A nanobody against a Rheinheimera DUF6795 protein

The target is a DUF6795 domain-containing protein from Rheinheimera, possibly a single domain of it, and the binder is a 113-residue nanobody. Residues are numbered sequentially along each chain, with no antibody numbering scheme.

Target sequence: MFSWFKKYDVHLSPAVRGTVLLDGKPLANAVVSRELHYDKEYVDRTSTDSDGNFSFPEKNIRSRKPGGLAEMRTRQVIVVQHQQKNYLLWYLTTSSIAPQQAIVQRLSSLNCDLTNDEQEHVFSNIEKPDFPHSTFSICRWAD

Starting nanobody: QVQLQESGGGLVQPGGSLRLSCAASGTISKFSEFGWYRQAPGKERELVASISDEIDINYAESVEGRFTISRDNVKNTLYLQMNSLKPEDTAMYYCRDLRRLSWGQGTQVTVSS

Modelled complex:
């Protein structure tokens, strides 16, 4: 089978929505960067609005790499810059090329105060329950 | 924040070897991921190799088998061993913290007879 000619839909990131605060108050006009690495780097940037909100669209690509010999992983990184310091909003790697429900859910509601410590957040993997997801982030989620 | 400083660049003949070092200082996350990038004149920066704390090591196809990335967590130092160097490897080489998207200063590698 000549699978290396086939192109696949590769989901790199769901849409992202979040809020950036500094000590409980909205942080406006902060640059937020998303970097996605799969076969190469895909980088986009936005800025927080007056309420501290930001968003990124869903990112999907067409690639022949899933049909290749090497196993591929997607790295997802989101940072916000404030006073020349980068704060980690999201860091996760996955071998999935399809949307994963728990990741979609978490990236739809990033609530991030720059005064929070960066922590590892372990959460359920709906598609593969034996393999929990993990992200590193200063953001917090309601349970 | 992590501060990154590269060293070990220089001029080398084709077929030669160099070992680049990247010293990391400041606050270091236990689960850090780092990479080596290069930028040749007139070209965009490209990822050459990356390594995580776990076991994931990745290379660009153009350097696989010739370059080796490694780290020393006691010294907080990242290395790039570059063997069988070619003129096409001539570039400014950068160390990068891939979790915080921060860059080092760069070290020049020139492969020329």
């Amino acid at each position: 089978m000549f699978s290396w000619f086939k192109k696949y839909d590769v989901h790199l990131s769901p849409a992202v929505r979040g809020t950036v605060l500094l000590d409980g108050k909205p942080l406006a006009n902060a640059v937020v960067s998303r970097e996605l690495h799969y076969d190469k780097e895909y980088v986009d940037r936005t800025s927080t609005d007056s309420d501290g909100n930001f968003s990124f669209p869903e990112k999907n690509i067409r690639s022949r790499k899933p049909g290749g010999l090497a196993e591929m992983r997607t790295r997802q990184v989101i940072v916000v810059q404030h006073q020349q310091k980068n704060y980690l909003l999201w860091y996760l790697t996955t071998s999935s090329i399809a949307p994963q429900q728990a990741i979609v859910q978490r990236l739809s509601s990033l609530n991030c105060d720059l005064t929070n410590d960066e922590q590892e957040h372990v959460f359920s993997n709906i598609e593969k329950p034996d393999f929990p997801h993990s992200t590193f982030s200063i953001c917090r989620w309601a349970d | 924040q992590v501060q990154l400083q590269e060293s070990g660049g220089g001029l080398v003949q084709p077929g030669g070897s160099l070992r680049l070092s990247c010293a990391a200082s400041g606050t270091i996350s236990k689960f850090s991921e780092f990479g080596w990038y290069r930028q040749a004149p007139g070209k965009e920066r490209e990822l050459v190799a990356s390594i995580s704390d776990e076991i994931d090591i990745n290379y660009a196809e153009s350097v696989e088998g010739r370059f080796t990335i490694s780290r020393d967590n006691v010294k907080n130092t990242l290395y790039l061993q570059m063997n069988s160097l070619k003129p096409e490897d001539t570039a400014m080489y950068y160390c990068r913290d891939l979790r915080r998207l921060s860059w080092g200063q760069g070290t020049q590698v020139t492969v020329s007879s």

The site lies mostly on the target's strands. It includes acidic Glu35, Glu41 and Glu118, basic Arg73 and Arg75, and the largely nonpolar Val77, Val79, Leu88, Tyr91 and Phe136. All structures and binding outcomes here are computed, not measured. Every mutation is in the nanobody and is made on the baseline, the best design up to that point.

The first mutant is Leu98→Glu, in CDR3, where the leucine rests against target Arg75. With it, the nanobody is predicted to bind more loosely, so the baseline stands. The glutamate forms a salt bridge with Arg75 but also sits near target Glu35, and the nanobody's Arg96 loses its bridge to target Glu41. The new ion pair probably cannot pay for like-charge repulsion and the loss of a nonpolar side chain.

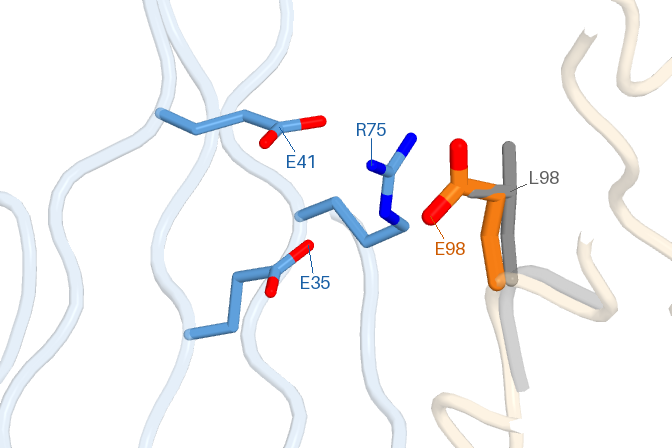
Leu98→Glu beside Glu35, Glu41 and Arg75, with the old side chain gray, the new one orange and target residues blue. The close-ups each come from a single predicted structure, whose polar contacts are dashed; the description keeps to bonds found in a majority of the models.

Arg99→Met changes a CDR3 arginine that lies on target Leu88, Tyr91 and Phe136. The model expects this mutant to bind more avidly, and it becomes the baseline. Methionine touches the same residues, while the backbone of the nanobody's Leu98 gains a hydrogen bond to target Arg75. This greasy patch likely prefers a flexible chain that brings no charge to desolvate.

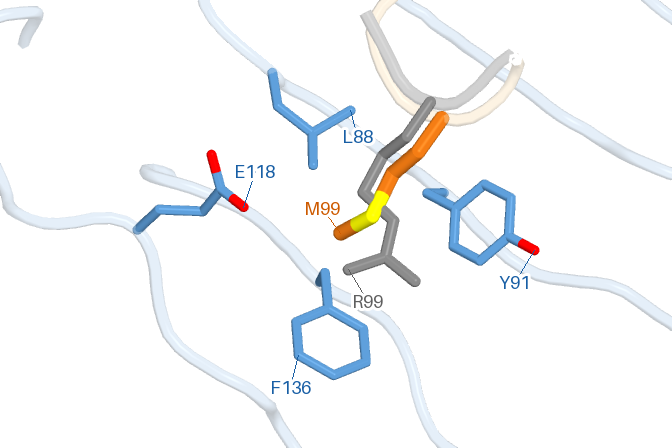
Arg99→Met with target Leu88, Tyr91, Glu118 and Phe136.

Leu101→Tyr replaces the CDR3 leucine that contacts target Glu35, Val77 and Val79. The computed result for binding is a large loss, and leucine stays. Tyrosine reaches target Ser33 and Asn86 and hydrogen-bonds to Glu35, but it leaves Val77, and the backbone bonds from nanobody residues 98 and 100 to the target disappear. The ring may be too bulky to sit as leucine does.

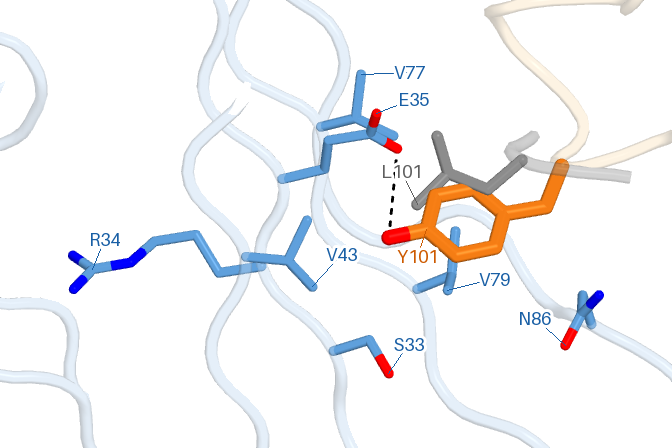
Leu101→Tyr among target Ser33, Glu35, Val77, Val79 and Asn86.

Ser32→Ala alters a CDR1 serine with no consistent target contact. Predicted affinity rises above the baseline, and the alanine is carried forward. It packs against target Tyr91, and the loop's other contacts shift: Lys30 replaces Phe31 on target Phe136, and Ser29 hydrogen-bonds to target Glu118. A methyl group plausibly suits the aromatic ring better than a hydroxyl, though the shift may also contribute.

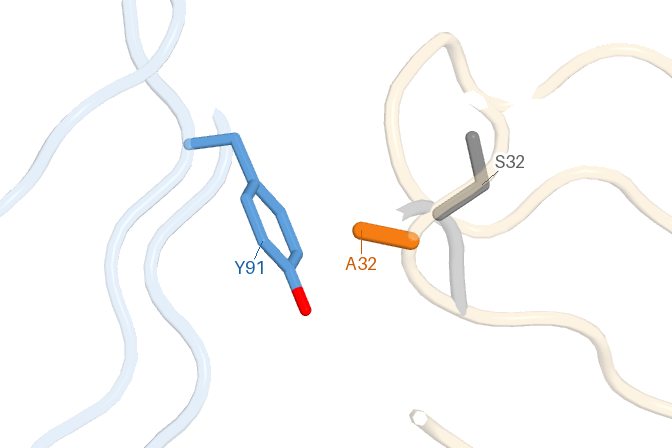
Ser32→Ala next to target Tyr91.

Met99→Phe revisits the methionine, which now touches target Tyr91 and Phe136. In terms of modelled binding, it is a long step backward and is dropped. Phenylalanine adds contacts with target Leu88 and Glu118, but the nanobody's Ser29 and Lys30 lose theirs. A rigid ring probably fits this space less comfortably than a chain that can bend.

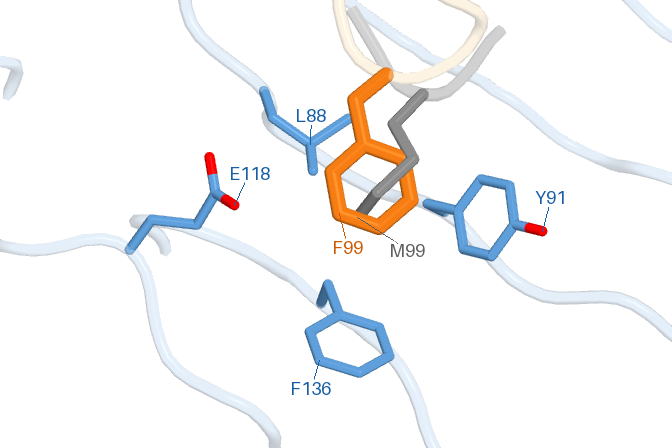
Met99→Phe with target Leu88, Tyr91, Glu118 and Phe136.

Leu101→Tyr is tried on the baseline that carries Ala32, with the leucine still against target Glu35, Val77 and Val79. The mutant is predicted to underperform badly and is discarded. This time tyrosine keeps those contacts and adds target Ser33, without a hydrogen bond to Glu35. A similar penalty from different contacts suggests that the side chain's size or shape is the trouble.

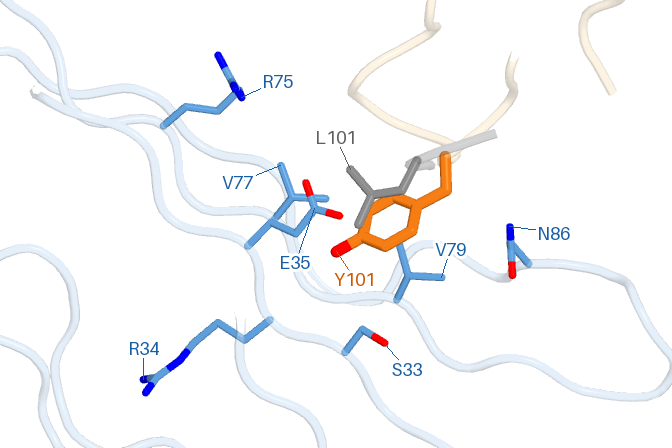
Leu101→Tyr among target Ser33, Glu35, Arg75, Val77 and Val79.

Leu98→Asn changes the leucine that both packs against target Arg75 and hydrogen-bonds to it through the backbone. With asparagine, the nanobody is expected to bind much more loosely, so leucine remains. Both interactions survive, although the CDR1 contacts of Ser29 and Lys30 go and the nanobody's Arg96 sits close to the like-charged Arg75. Since a neutral amide fares poorly as well as glutamate, the position likely needs nonpolar surface against the arginine.

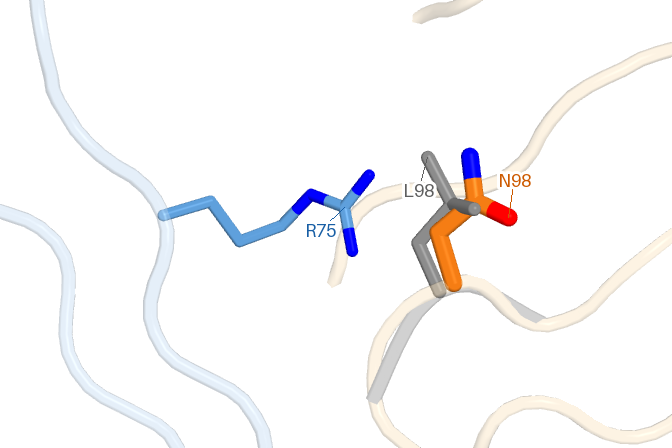
Leu98→Asn beside target Arg75.

Arg100→Asn replaces a CDR3 arginine that forms a salt bridge with target Glu118 and a backbone hydrogen bond with target Asn86. The model has this mutant binding far less avidly, and it is set aside. The backbone bond remains, but the short, neutral side chain no longer engages Glu118. Losing that charge pair is the likeliest cause.

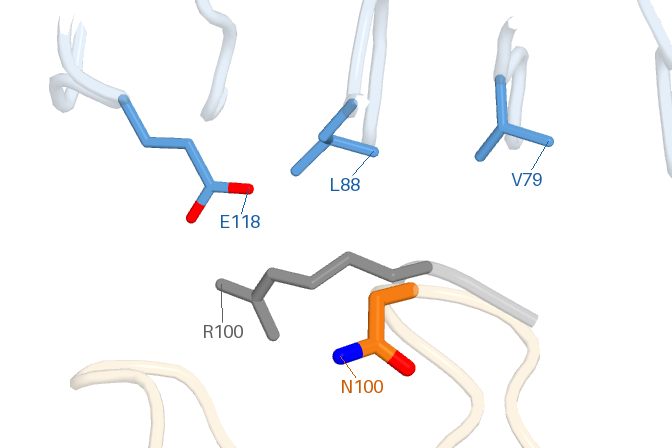
Arg100→Asn near target Val79, Leu88 and Glu118.

Lys30→Met alters the CDR1 lysine lying against target Phe136. The computed result is parity with the baseline, which keeps its lysine. Methionine makes the same contact, suggesting that the hydrocarbon part of lysine does the packing and its charge adds little.

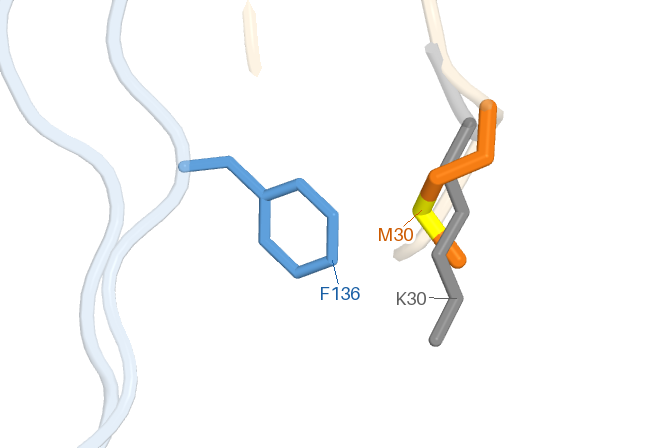
Lys30→Met against target Phe136.

Lys30→Ile puts a branched side chain at that same contact with target Phe136. Predicted affinity stays about level, and the baseline is unchanged. Isoleucine also touches the ring, while the nanobody's Ser29 lets go of target Glu118. That contact is apparently dispensable, so its loss alone is a weak explanation for the penalties in other mutants.

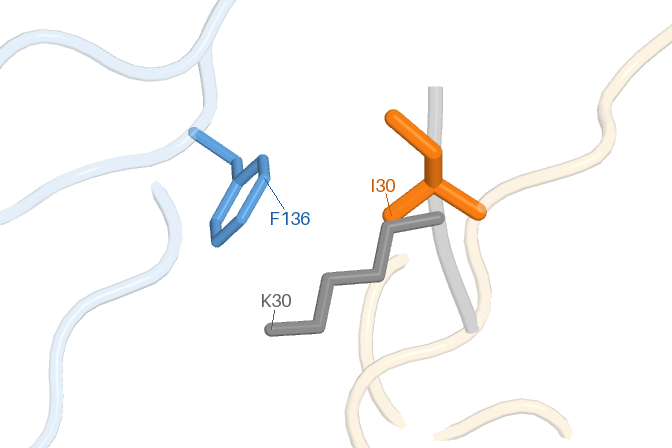
Lys30→Ile against target Phe136.

Met99→Tyr again replaces the methionine on target Tyr91 and Phe136. For predicted binding, this is a major setback, and methionine is retained. Tyrosine adds packing on target Leu88 and Glu118 and even hydrogen-bonds to the latter, but Ser29 and Lys30 in CDR1 lose their contacts, just as with phenylalanine. Both rings seem to crowd this spot despite touching more of the target.

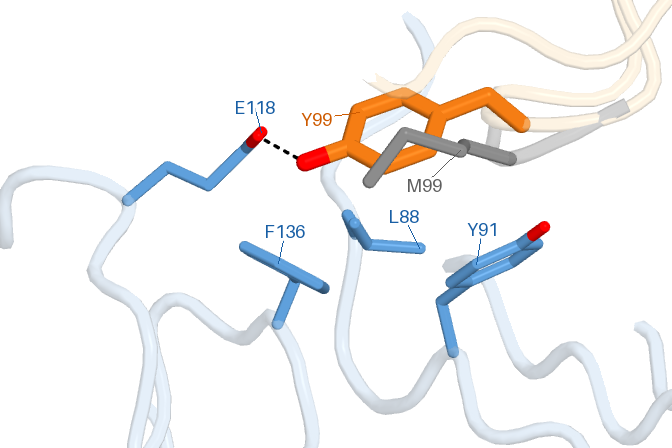
Met99→Tyr with target Leu88, Tyr91, Glu118 and Phe136.

Ser52→Thr/Asn58→Trp changes two CDR2 residues that only graze target Arg73. The double mutant outperforms the baseline in the model, and both mutations are carried forward. Thr52 just brushes target Arg73 and Tyr91, whereas Trp58 packs on target His37. The nanobody's Leu47 also regains His37 and its Glu61 pairs with target Lys65, while its Asp56 loses a salt bridge to Arg73 and Leu98 its backbone bond to Arg75. Covering the histidine with a broad ring is a plausible benefit, but neither mutation is tested alone, so the credit cannot be divided.

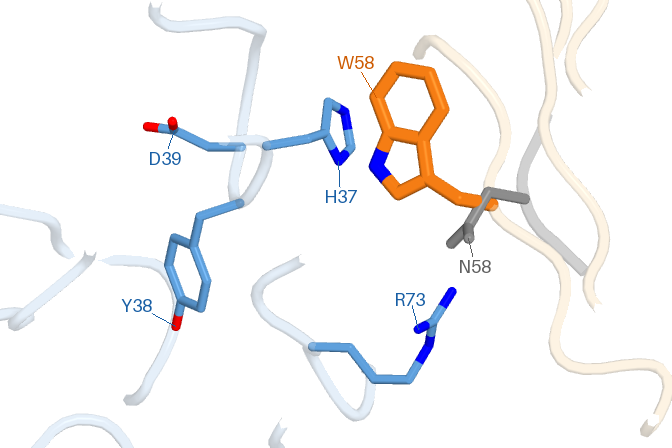
Asn58→Trp near target His37, Tyr38, Asp39 and Arg73.

Arg96→Thr replaces the CDR3 arginine that bridges target Glu35 and Glu41. Once threonine is in place, the nanobody is predicted to bind far more loosely, so arginine stays. Threonine makes no lasting target contact, and the nanobody's Tyr37 switches its hydrogen bond from Glu41 to Glu35. Framework Arg45 also pairs with Glu35, but this seems a poor substitute for a positive charge serving both carboxylates.

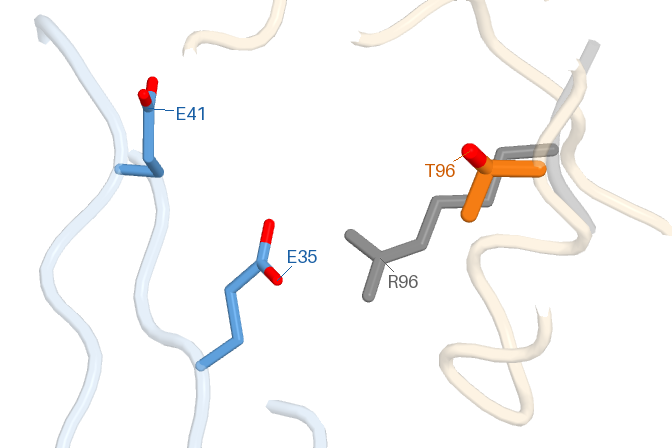
Arg96→Thr with target Glu35 and Glu41.

Arg100→Tyr returns to the arginine that pairs with target Glu118 and holds target Asn86 through its backbone. This mutant is expected to bind less avidly and is not kept. Tyrosine retains the backbone bond, packs on target Leu88 and hydrogen-bonds to Glu118, though neighboring Leu101 loses its own backbone bond to Asn86. Reaching Glu118 may explain why the penalty is milder than with asparagine on the earlier baseline, but a hydroxyl seems not to replace the charge.

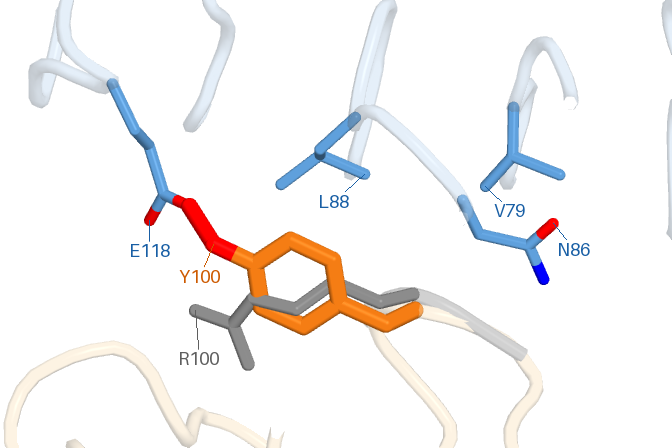
Arg100→Tyr with target Val79, Asn86, Leu88 and Glu118.

Lys30→Arg swaps one basic side chain for another at the contact with target Phe136. Modelled binding comes out about even, and lysine remains. Arginine lies on the same ring and gains no salt bridge, consistent with a position that asks only for some packing surface.

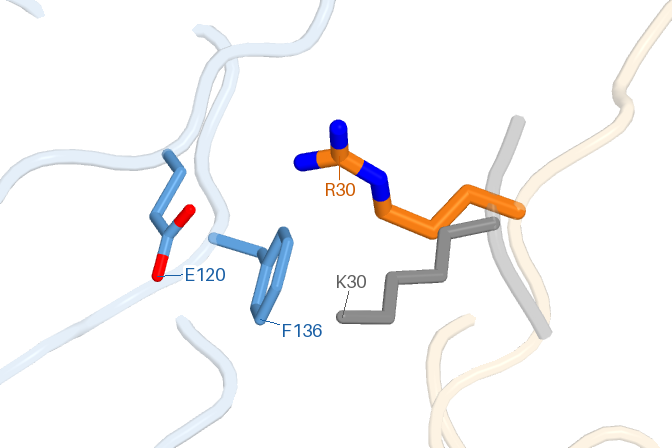
Lys30→Arg near target Glu120 and Phe136.

Leu98→Glu is made on the baseline that carries Thr52 and Trp58, where the leucine still packs on target Arg75. Predicted affinity sinks far below the baseline, and the mutation is dropped. Glutamate again bridges to Arg75 while lying close to target Glu35. Here the nanobody's Arg96 keeps its salt bridges, so the penalty more likely comes from placing a polar, negative group where leucine had been.

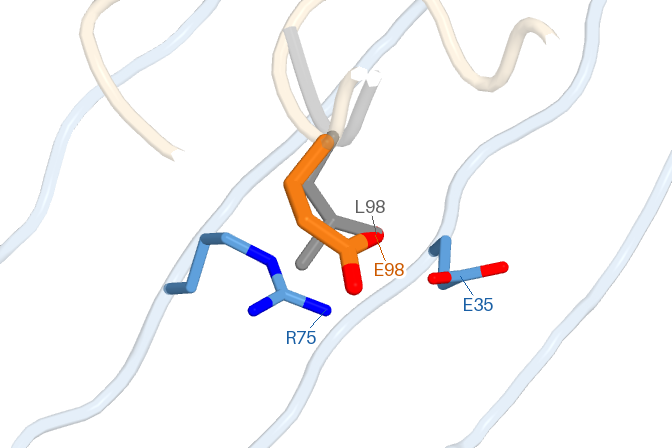
Leu98→Glu with target Glu35 and Arg75.

The best design overall is Ser32→Ala/Ser52→Thr/Asn58→Trp/Arg99→Met. It is predicted to bind far better than the starting nanobody, and its interface is modelled with confidence.

Final nanobody: QVQLQESGGGLVQPGGSLRLSCAASGTISKFAEFGWYRQAPGKERELVASITDEIDIWYAESVEGRFTISRDNVKNTLYLQMNSLKPEDTAMYYCRDLMRLSWGQGTQVTVSS

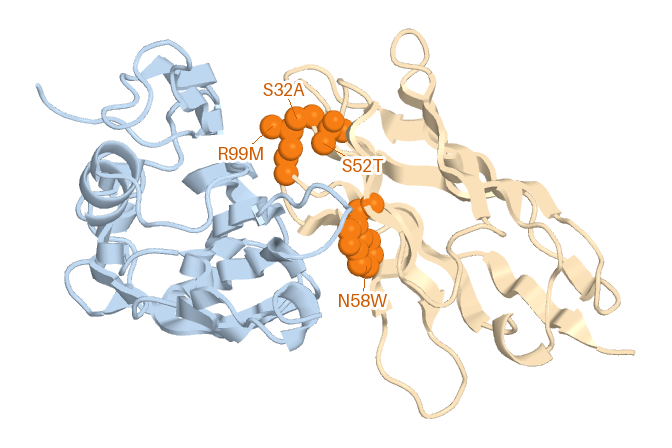
The final complex, with the target pale blue, the nanobody pale orange and the side chains that differ from the start as orange spheres.

The predictions favor a binder whose CDR3 matches charge to charge and keeps nonpolar side chains in between. They favor Arg96 facing target Glu35 and Glu41, and Arg100 facing target Glu118. The nonpolar positions are best served by aliphatic chains: Leu98 against target Arg75, Met99 on target Leu88, Tyr91 and Phe136, and Leu101 over the target's Val77 and Val79.

Outside CDR3, the model prefers a small alanine at 32 against target Tyr91, and Thr52 together with Trp58, the latter on target His37. Position 30 accepts lysine, arginine, methionine or isoleucine against target Phe136. The nanobody's Glu33 pairs with target Arg73 and Arg75 in the final model, though it is never varied.

The predictions argue against removing the arginines at 96 and 100, putting polar side chains at 98, leaving a charge at 99, and fitting aromatic rings at 99 or tyrosine at 101, even when such a change adds a hydrogen bond or salt bridge.